The target was the archaeal transcription elongation factor Spt5.

Target sequence: MLFVYRVTAGQEKVVAEMLSRKIKKDKLAIFSIAVFEDLKGYMIAEALDEVAIRQAGMKIPYIKGVLAKTMAMPEIETLIESAKPAVLLITIGDIVELVSGPFKGEKAKVVRIDEGKEEVTVELTEVAVPIPVTVKANTIRVYQKVEDR

Starting minibinder sequence: SLLDRIAERLGEDVYVEIIEEEPGYLKVDFIFDEKNRIEADIYGSYVLVEVKGRADKERRRRALIVMEEVSNQ

The two are predicted to dock like this:
């Protein structure tokens, strides 16, 4: 049966690694996990049943939930095809972490978004004078959404 | 073999590269072009799949092929 986890956008690889470790250690009836580089905020999982899916996801950080029902192949394909590019998941005011480039590991606040170029301008939060940096949307991950503050 | 079955279902143009092989663990890439591949970490009948590149309907179906073949071995 196929299920979809909702996860914090940008944390998919971290969640996948935690799930994989837990599945192997506890011998959970989860048979596969798929992460798509171009599909933020979702993971596809193959499992015996919903009990296995919920048990695997329990106490894993960044998991927001499981979609309420098993999905047939066409429904999953529709979900994947409707997924927004990473730049569309970013909102002005979000706190992000730079995951590549010369400022890797730094926290920054989103001040501008260019959807057409898939670029985001951020200001480093840990400096006395704001330093604007324009980066590709796929080189940052959301650390804290503006609506969660 | 498992990789031969996967490659057959993925199509004629896939290049299979074994990245790491240890008892109980196989890391393999299924390479379609310069920017598009599927990275699989196989632990017996469990697999973690990472799809690299632009998401489209064909590449998503390819990921499901890998998932199905590993889980059914």
């Amino acid at each position: 049966m196929l299920f979809v986890y909702r996860v914090t956008a940008g944390q998919e690889k971290v969640v996948a690694e935690m799930l994989s470790r837990k599945i192997k250690k506890d011998k959970l009836a989860i048979f596969s996990i798929a992460v798509f580089e171009d599909l933020k905020g979702y993971m596809i999982a193959e499992a015996l049943d919903e009990v296995a899916i919920r048990q695997a996801g329990m106490k894993i950080p960044y998991i927001k939930g499981v979609l309420a029902k098993t999905m047939a192949m066409p429904e999953i394909e529709t979900l994947i095809e409707s997924a927004k590019p990473a730049v569309l998941l970013i909102t002005i005011g979000d706190i992000v972490e730079l995951v590549s480039g010369p400022f890797k590991g730094e926290k920054a606040k989103v001040v501008r978004i260019d959807e057409g170029k898939e670029e985001v301008t951020v200001e480093l939060t840990e400096v006395a004078v704001p330093i604007p940096v324009t980066v590709k949307a796929n080189t940052i991950r959301v650390y804290q959404k503006v609506e969660d503050r | 073999s498992l990789l031969d079955r996967i490659a057959e279902r993925l199509g004629e143009d896939v290049y299979v590269e074994i990245i790491e092989e240890e008892p109980g663990y196989l890391k393999v890439d299924f390479i379609f072009d310069e920017k598009n591949r599927i990275e699989a970490d196989i632990y017996g009948s469990y697999v973690l799949v990472e799809v690299k590149g632009r998401a489209d309907k064909e590449r998503r179906r390819r990921a499901l092929i890998v998932m199905e073949e590993v889980s059914n071995q």

All structures and outcomes described here were computed, and none was measured in an experiment.

The first trial, Val47→Phe, was predicted to impair binding severely. On the binder's fourth strand, Val47 had made backbone hydrogen bonds to target Phe31 and Ile33 and rested against Ser32. With phenylalanine, the complex could not be modelled reliably, perhaps because the ring left no room for the strands to pair. The starting design remained the current lead.

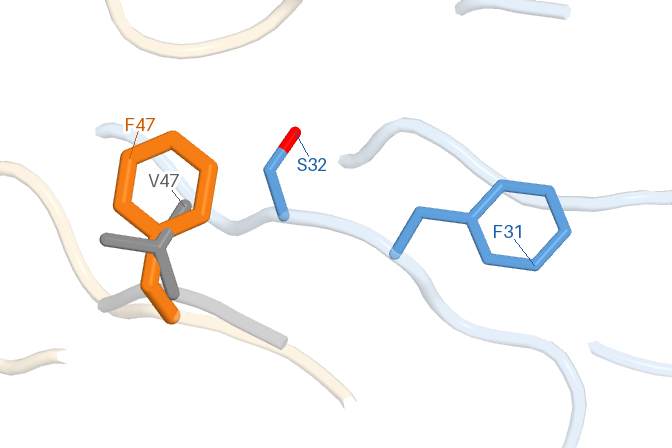
Val47→Phe near target Phe31 and Ser32, with the old side chain in gray, the new one in orange and target residues in blue. These views use one predicted model apiece and draw its polar contacts as dashes; some don't hold up in repeat predictions, and the text doesn't count them.

Leu64→Tyr, on the binder's second helix, was expected to enhance affinity. Leucine had touched target Met73; tyrosine kept that contact, reached Ile44 and hydrogen-bonded to Glu77, while binder Ala55 met target Phe36. A ring tipped with a hydroxyl plausibly suited this hydrophobic patch with its polar rim. The variant became the current lead.

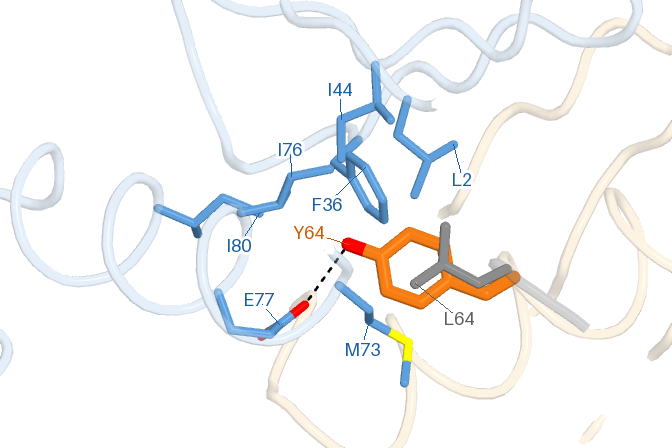
Leu64→Tyr among target residues including Ile44, Met73 and Glu77.

With Met67→Phe, the design was expected to be a weaker binder. The ring kept methionine's contacts with target Ser32 and Ala34 and added Ile33, but target Glu77 lost its salt bridge to binder Arg60 and its hydrogen bond to binder Tyr64. The rigid side chain may have displaced the helix.

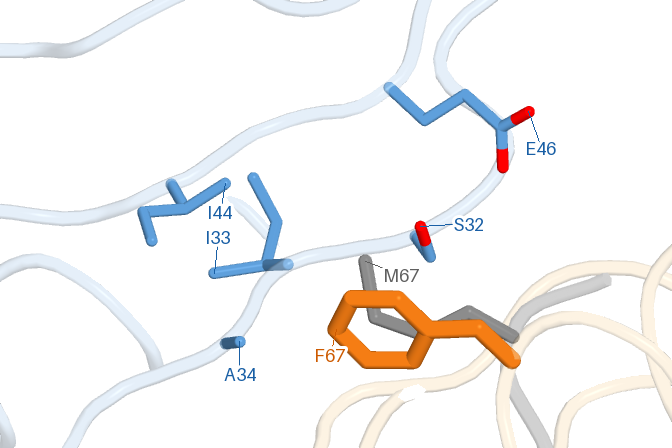
Met67→Phe beside target Ser32, Ile33 and Ala34.

Ser71→Arg left predicted affinity essentially unchanged and was not kept. Serine's hydrogen bond to target Glu46 gave way to a salt bridge, and arginine also lay against target Phe31. Losses elsewhere, including the contact between binder Tyr64 and target Ile44, may have offset these gains.

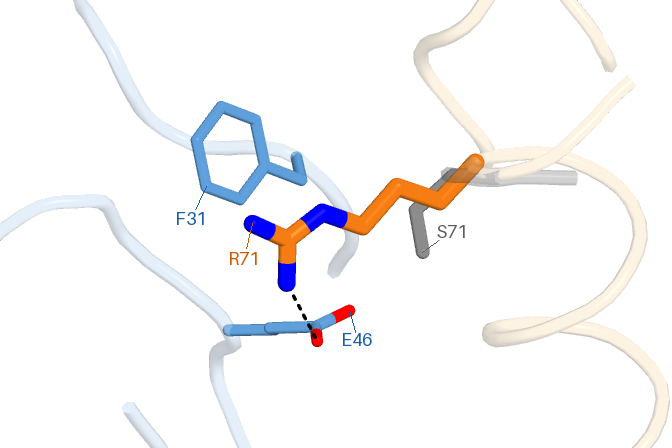
Ser71→Arg with target Phe31 and Glu46.

The next trial, Ala63→Ile, was expected to reduce affinity. Both side chains touched target Phe36, but with isoleucine, binder Arg60 and Tyr64 lost their polar bonds to target Glu77. The added bulk probably nudged the helix without finding a new partner.

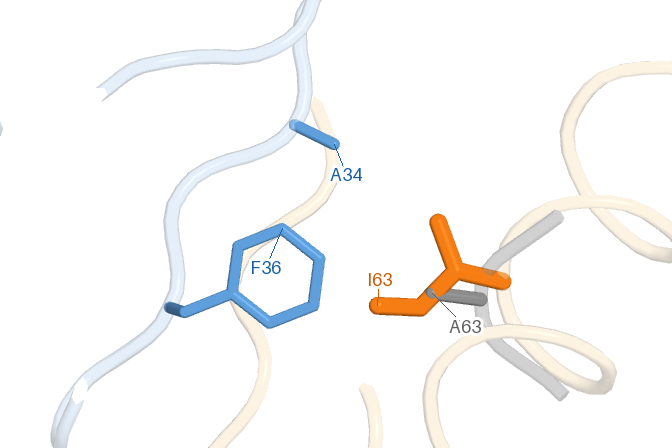
Ala63→Ile next to target Ala34 and Phe36.

Val47→Ile was predicted to impair binding. The backbone bonds to target Phe31 and Ile33 survived, as did the contact with Ser32, yet the polar bonds from binder Arg60 and Tyr64 to target Glu77 again disappeared. Together with the phenylalanine result, this suggested little space for anything larger than valine.

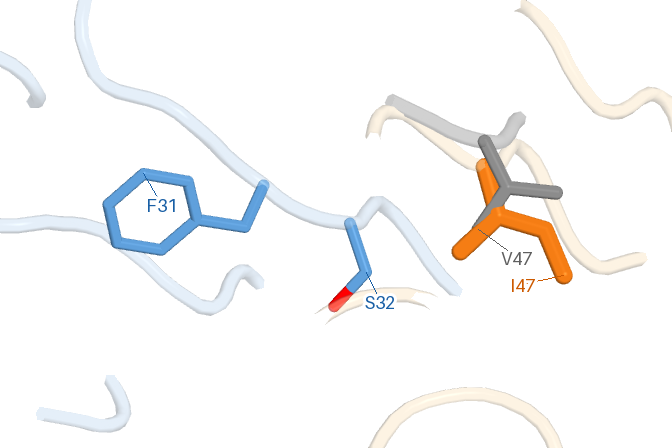
Val47→Ile beside target Phe31 and Ser32.

Arg60→Leu, on the second helix, was expected to enhance affinity greatly. Arginine had lain against target Phe36, Glu77 and Ile80 and formed salt bridges with Glu77 and Glu81, but it also sat near the target's positively charged Lys84. Leucine kept the packing and extended it to target Met73 and Ile76, while binder Lys57 reached target Glu77.

Filling this hydrophobic patch, and perhaps relieving the repulsion, apparently outweighed the loss of the salt bridges and of hydrogen bonds from binder Ala55 and Tyr64. This design, carrying Leu60 and Tyr64, became the current lead.

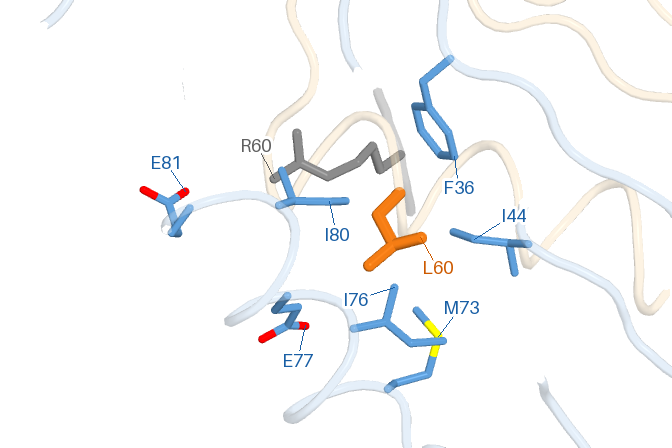
Arg60→Leu among target Phe36, Met73, Ile76, Glu77, Ile80 and Glu81.

The variant with Ala55→Gly was expected to be a weaker binder. In the loop between strand and helix, alanine had rested on target Phe36 and Asp38, whereas glycine only grazed Asp38, Lys84 and Leu88. Binder Arg59 gained a salt bridge to target Asp38, but binder Lys52 lost its own to target Glu37. Removing the methyl group may have both cost packing and loosened the loop.

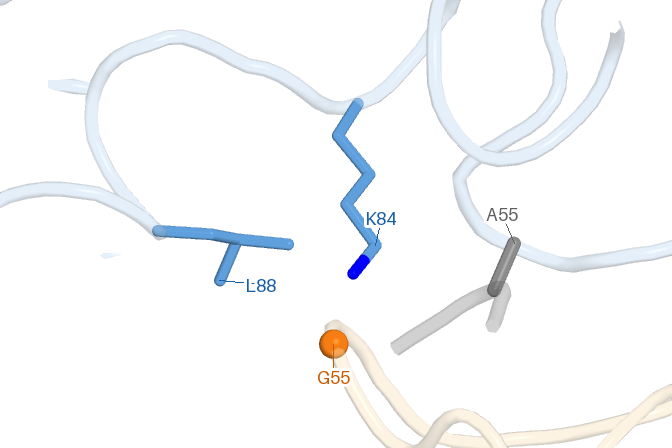
Ala55→Gly near target Lys84 and Leu88, with the old binder laid onto the new pose.

In the same loop, Gly53→Ser was expected to reduce affinity. Glycine's backbone hydrogen bond to target Glu37 was lost, and serine made only glancing contact with Glu37 and Asp38. The salt bridge from binder Lys52 also went. Glycine allows backbone angles that other residues resist, which this turn may have needed.

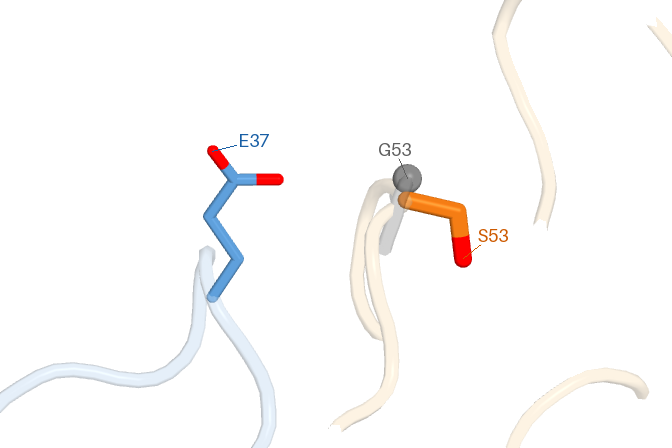
Gly53→Ser with target Glu37.

Val51→Ile made no appreciable difference to predicted binding, so valine stayed. Either residue made backbone hydrogen bonds to target Val35 and Glu37 and leaned on Phe36. A new salt bridge from binder Arg61 to target Glu77 brought no evident benefit. This end of the strand seemed roomier than position 47.

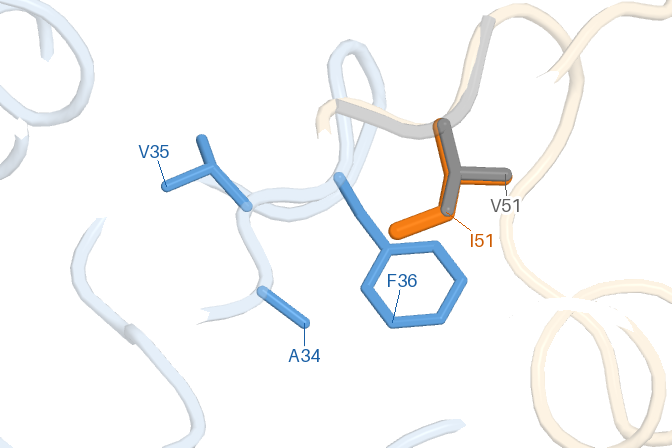
Val51→Ile alongside target Ala34, Val35 and Phe36.

Glu50→Val was predicted to improve binding. Glutamate had formed a salt bridge with target Lys13, while valine scarcely reached Lys13 or Val35, and binder Gly53 lost its hydrogen bond to target Glu37. The contacts did not explain the gain, though valine's preference for β-strands may have steadied the pairing strand. The substitution joined the current lead.

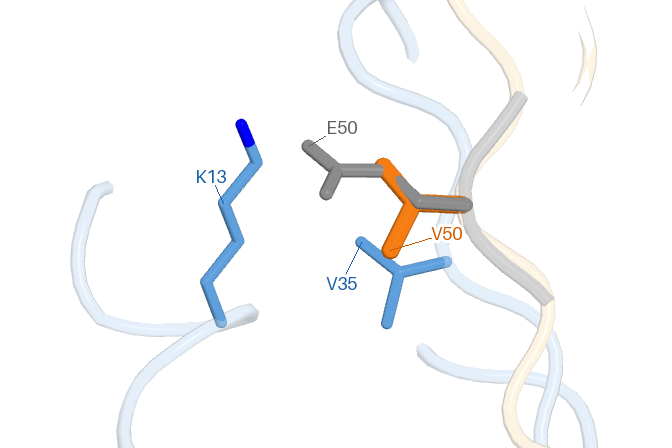
Glu50→Val near target Lys13 and Val35.

With Val47→Thr, affinity was expected to stay about the same, and the substitution was not adopted. Threonine preserved the backbone bonds to target Phe31 and Ile33 but gave up the contact with Ser32. Because it closely matches valine in shape, size appeared to matter more here than hydrophobicity.

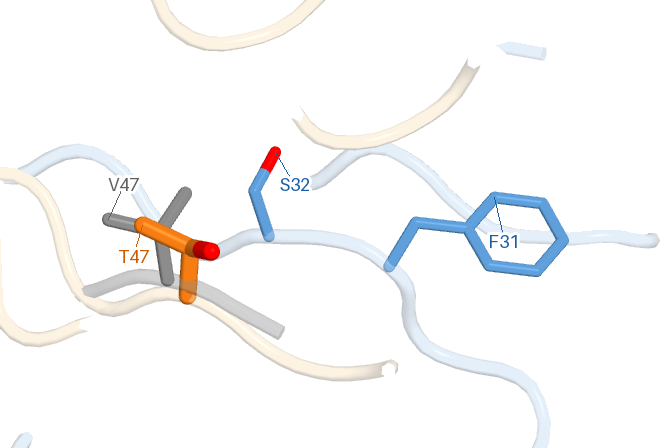
Val47→Thr beside target Phe31 and Ser32.

Ala63→Ile, now tried with Leu60 and Val50 present, was again predicted to impair binding. Alanine had only brushed target Phe36; isoleucine pressed on both Phe36 and Ala34, while binder Met67 lost its contact with target Ala34. The same outcome in both backgrounds suggested that a small residue let the helix sit close.

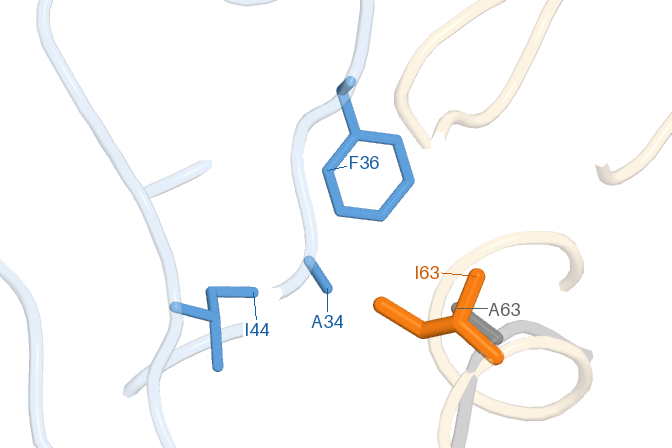
Ala63→Ile with target Ala34, Phe36 and Ile44.

Leu48→Ala was expected to have little effect on affinity, and leucine was retained. Leucine had touched target Ala16 and Ile33. Alanine reached only Ile33, with which binder Tyr46 lost contact. The longer side chain's packing therefore seemed dispensable.

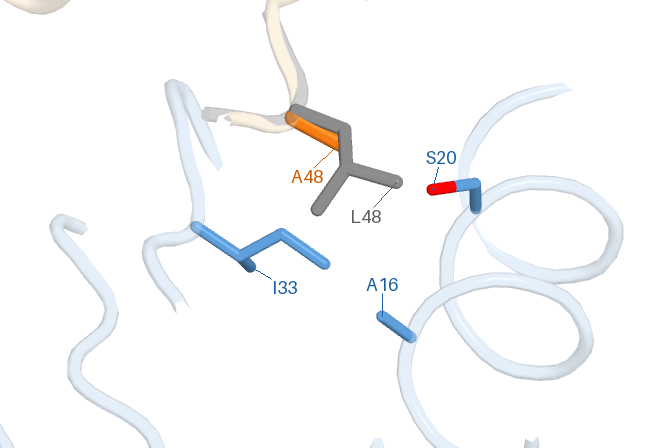
Leu48→Ala near target Ala16, Ser20 and Ile33.

At the same position, Leu48→Gln was expected to give a weaker binder. Glutamine kept the contacts with target Ala16 and Ile33 and added a hydrogen bond to Ser20. Binder Tyr46 lost contact with target Ile33, but that had also happened with alanine. A likelier cause was the cost of partly burying a polar amide.

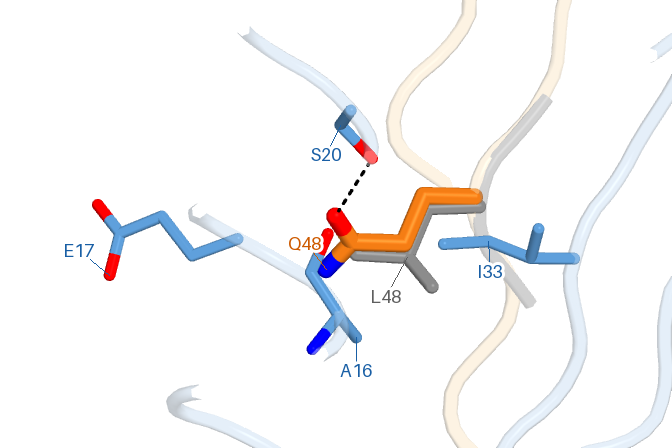
Leu48→Gln among target Ala16, Glu17, Ser20 and Ile33.

Lys52→Gly left predicted binding much as it was and was not carried forward. Lysine had formed a salt bridge with target Glu37 while lying near target Lys13; glycine hardly met Glu37. Losing an attraction and a repulsion together may have evened out.

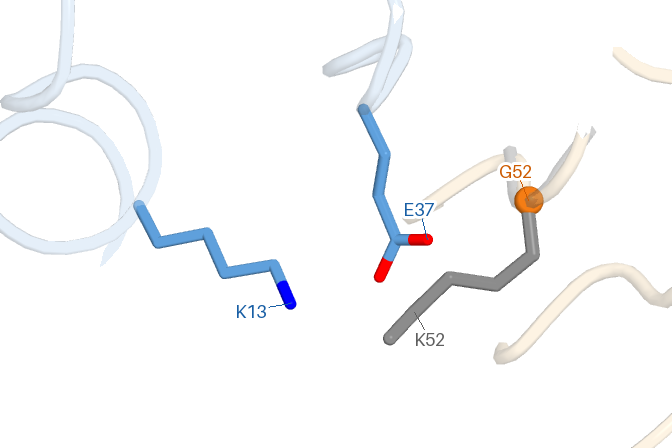
Lys52→Gly with target Lys13 and Glu37.

The best design overall carried Glu50→Val/Arg60→Leu/Leu64→Tyr and was expected to be a much stronger binder than the starting design, with a confidently modelled interface.

Final sequence: SLLDRIAERLGEDVYVEIIEEEPGYLKVDFIFDEKNRIEADIYGSYVLVVVKGRADKERLRRAYIVMEEVSNQ

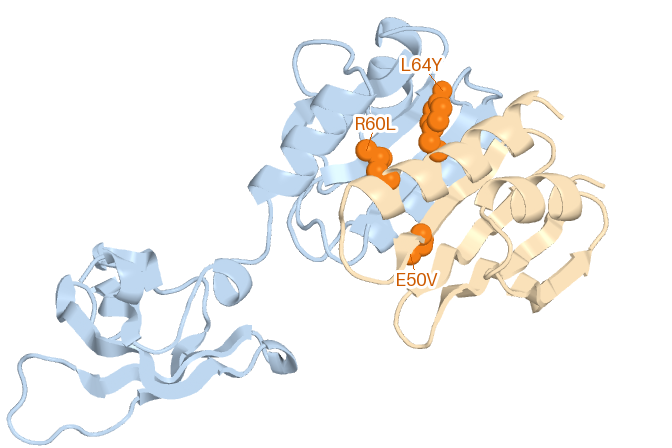
The final complex, with the target in pale blue, the binder in pale orange and the side chains of Glu50→Val/Arg60→Leu/Leu64→Tyr as orange spheres.

Overall, the predictions favored a binder strand whose residues 47, 49 and 51 paired through their backbones with the target from Phe31 to Glu37. Position 47 suited valine or threonine, 51 valine or isoleucine, and 48 leucine or alanine, while valine beat glutamate at 50. Binder Tyr46 contacted the target around Ser20 and Ile23 but was never varied.

On the binder's helix, the predictions most strongly favored leucine at 60, against target Phe36, Met73, Ile76 and Ile80. They also preferred tyrosine at 64, which ended up against target Leu2 and Met73, a small alanine at 63 and a flexible methionine at 67. They argued against extra bulk at 47 or 63, phenylalanine at 67, glutamine at 48 and the tested replacements of loop residues Gly53 and Ala55. Close hydrophobic fit and undisturbed strand pairing appeared to count for more than salt bridges.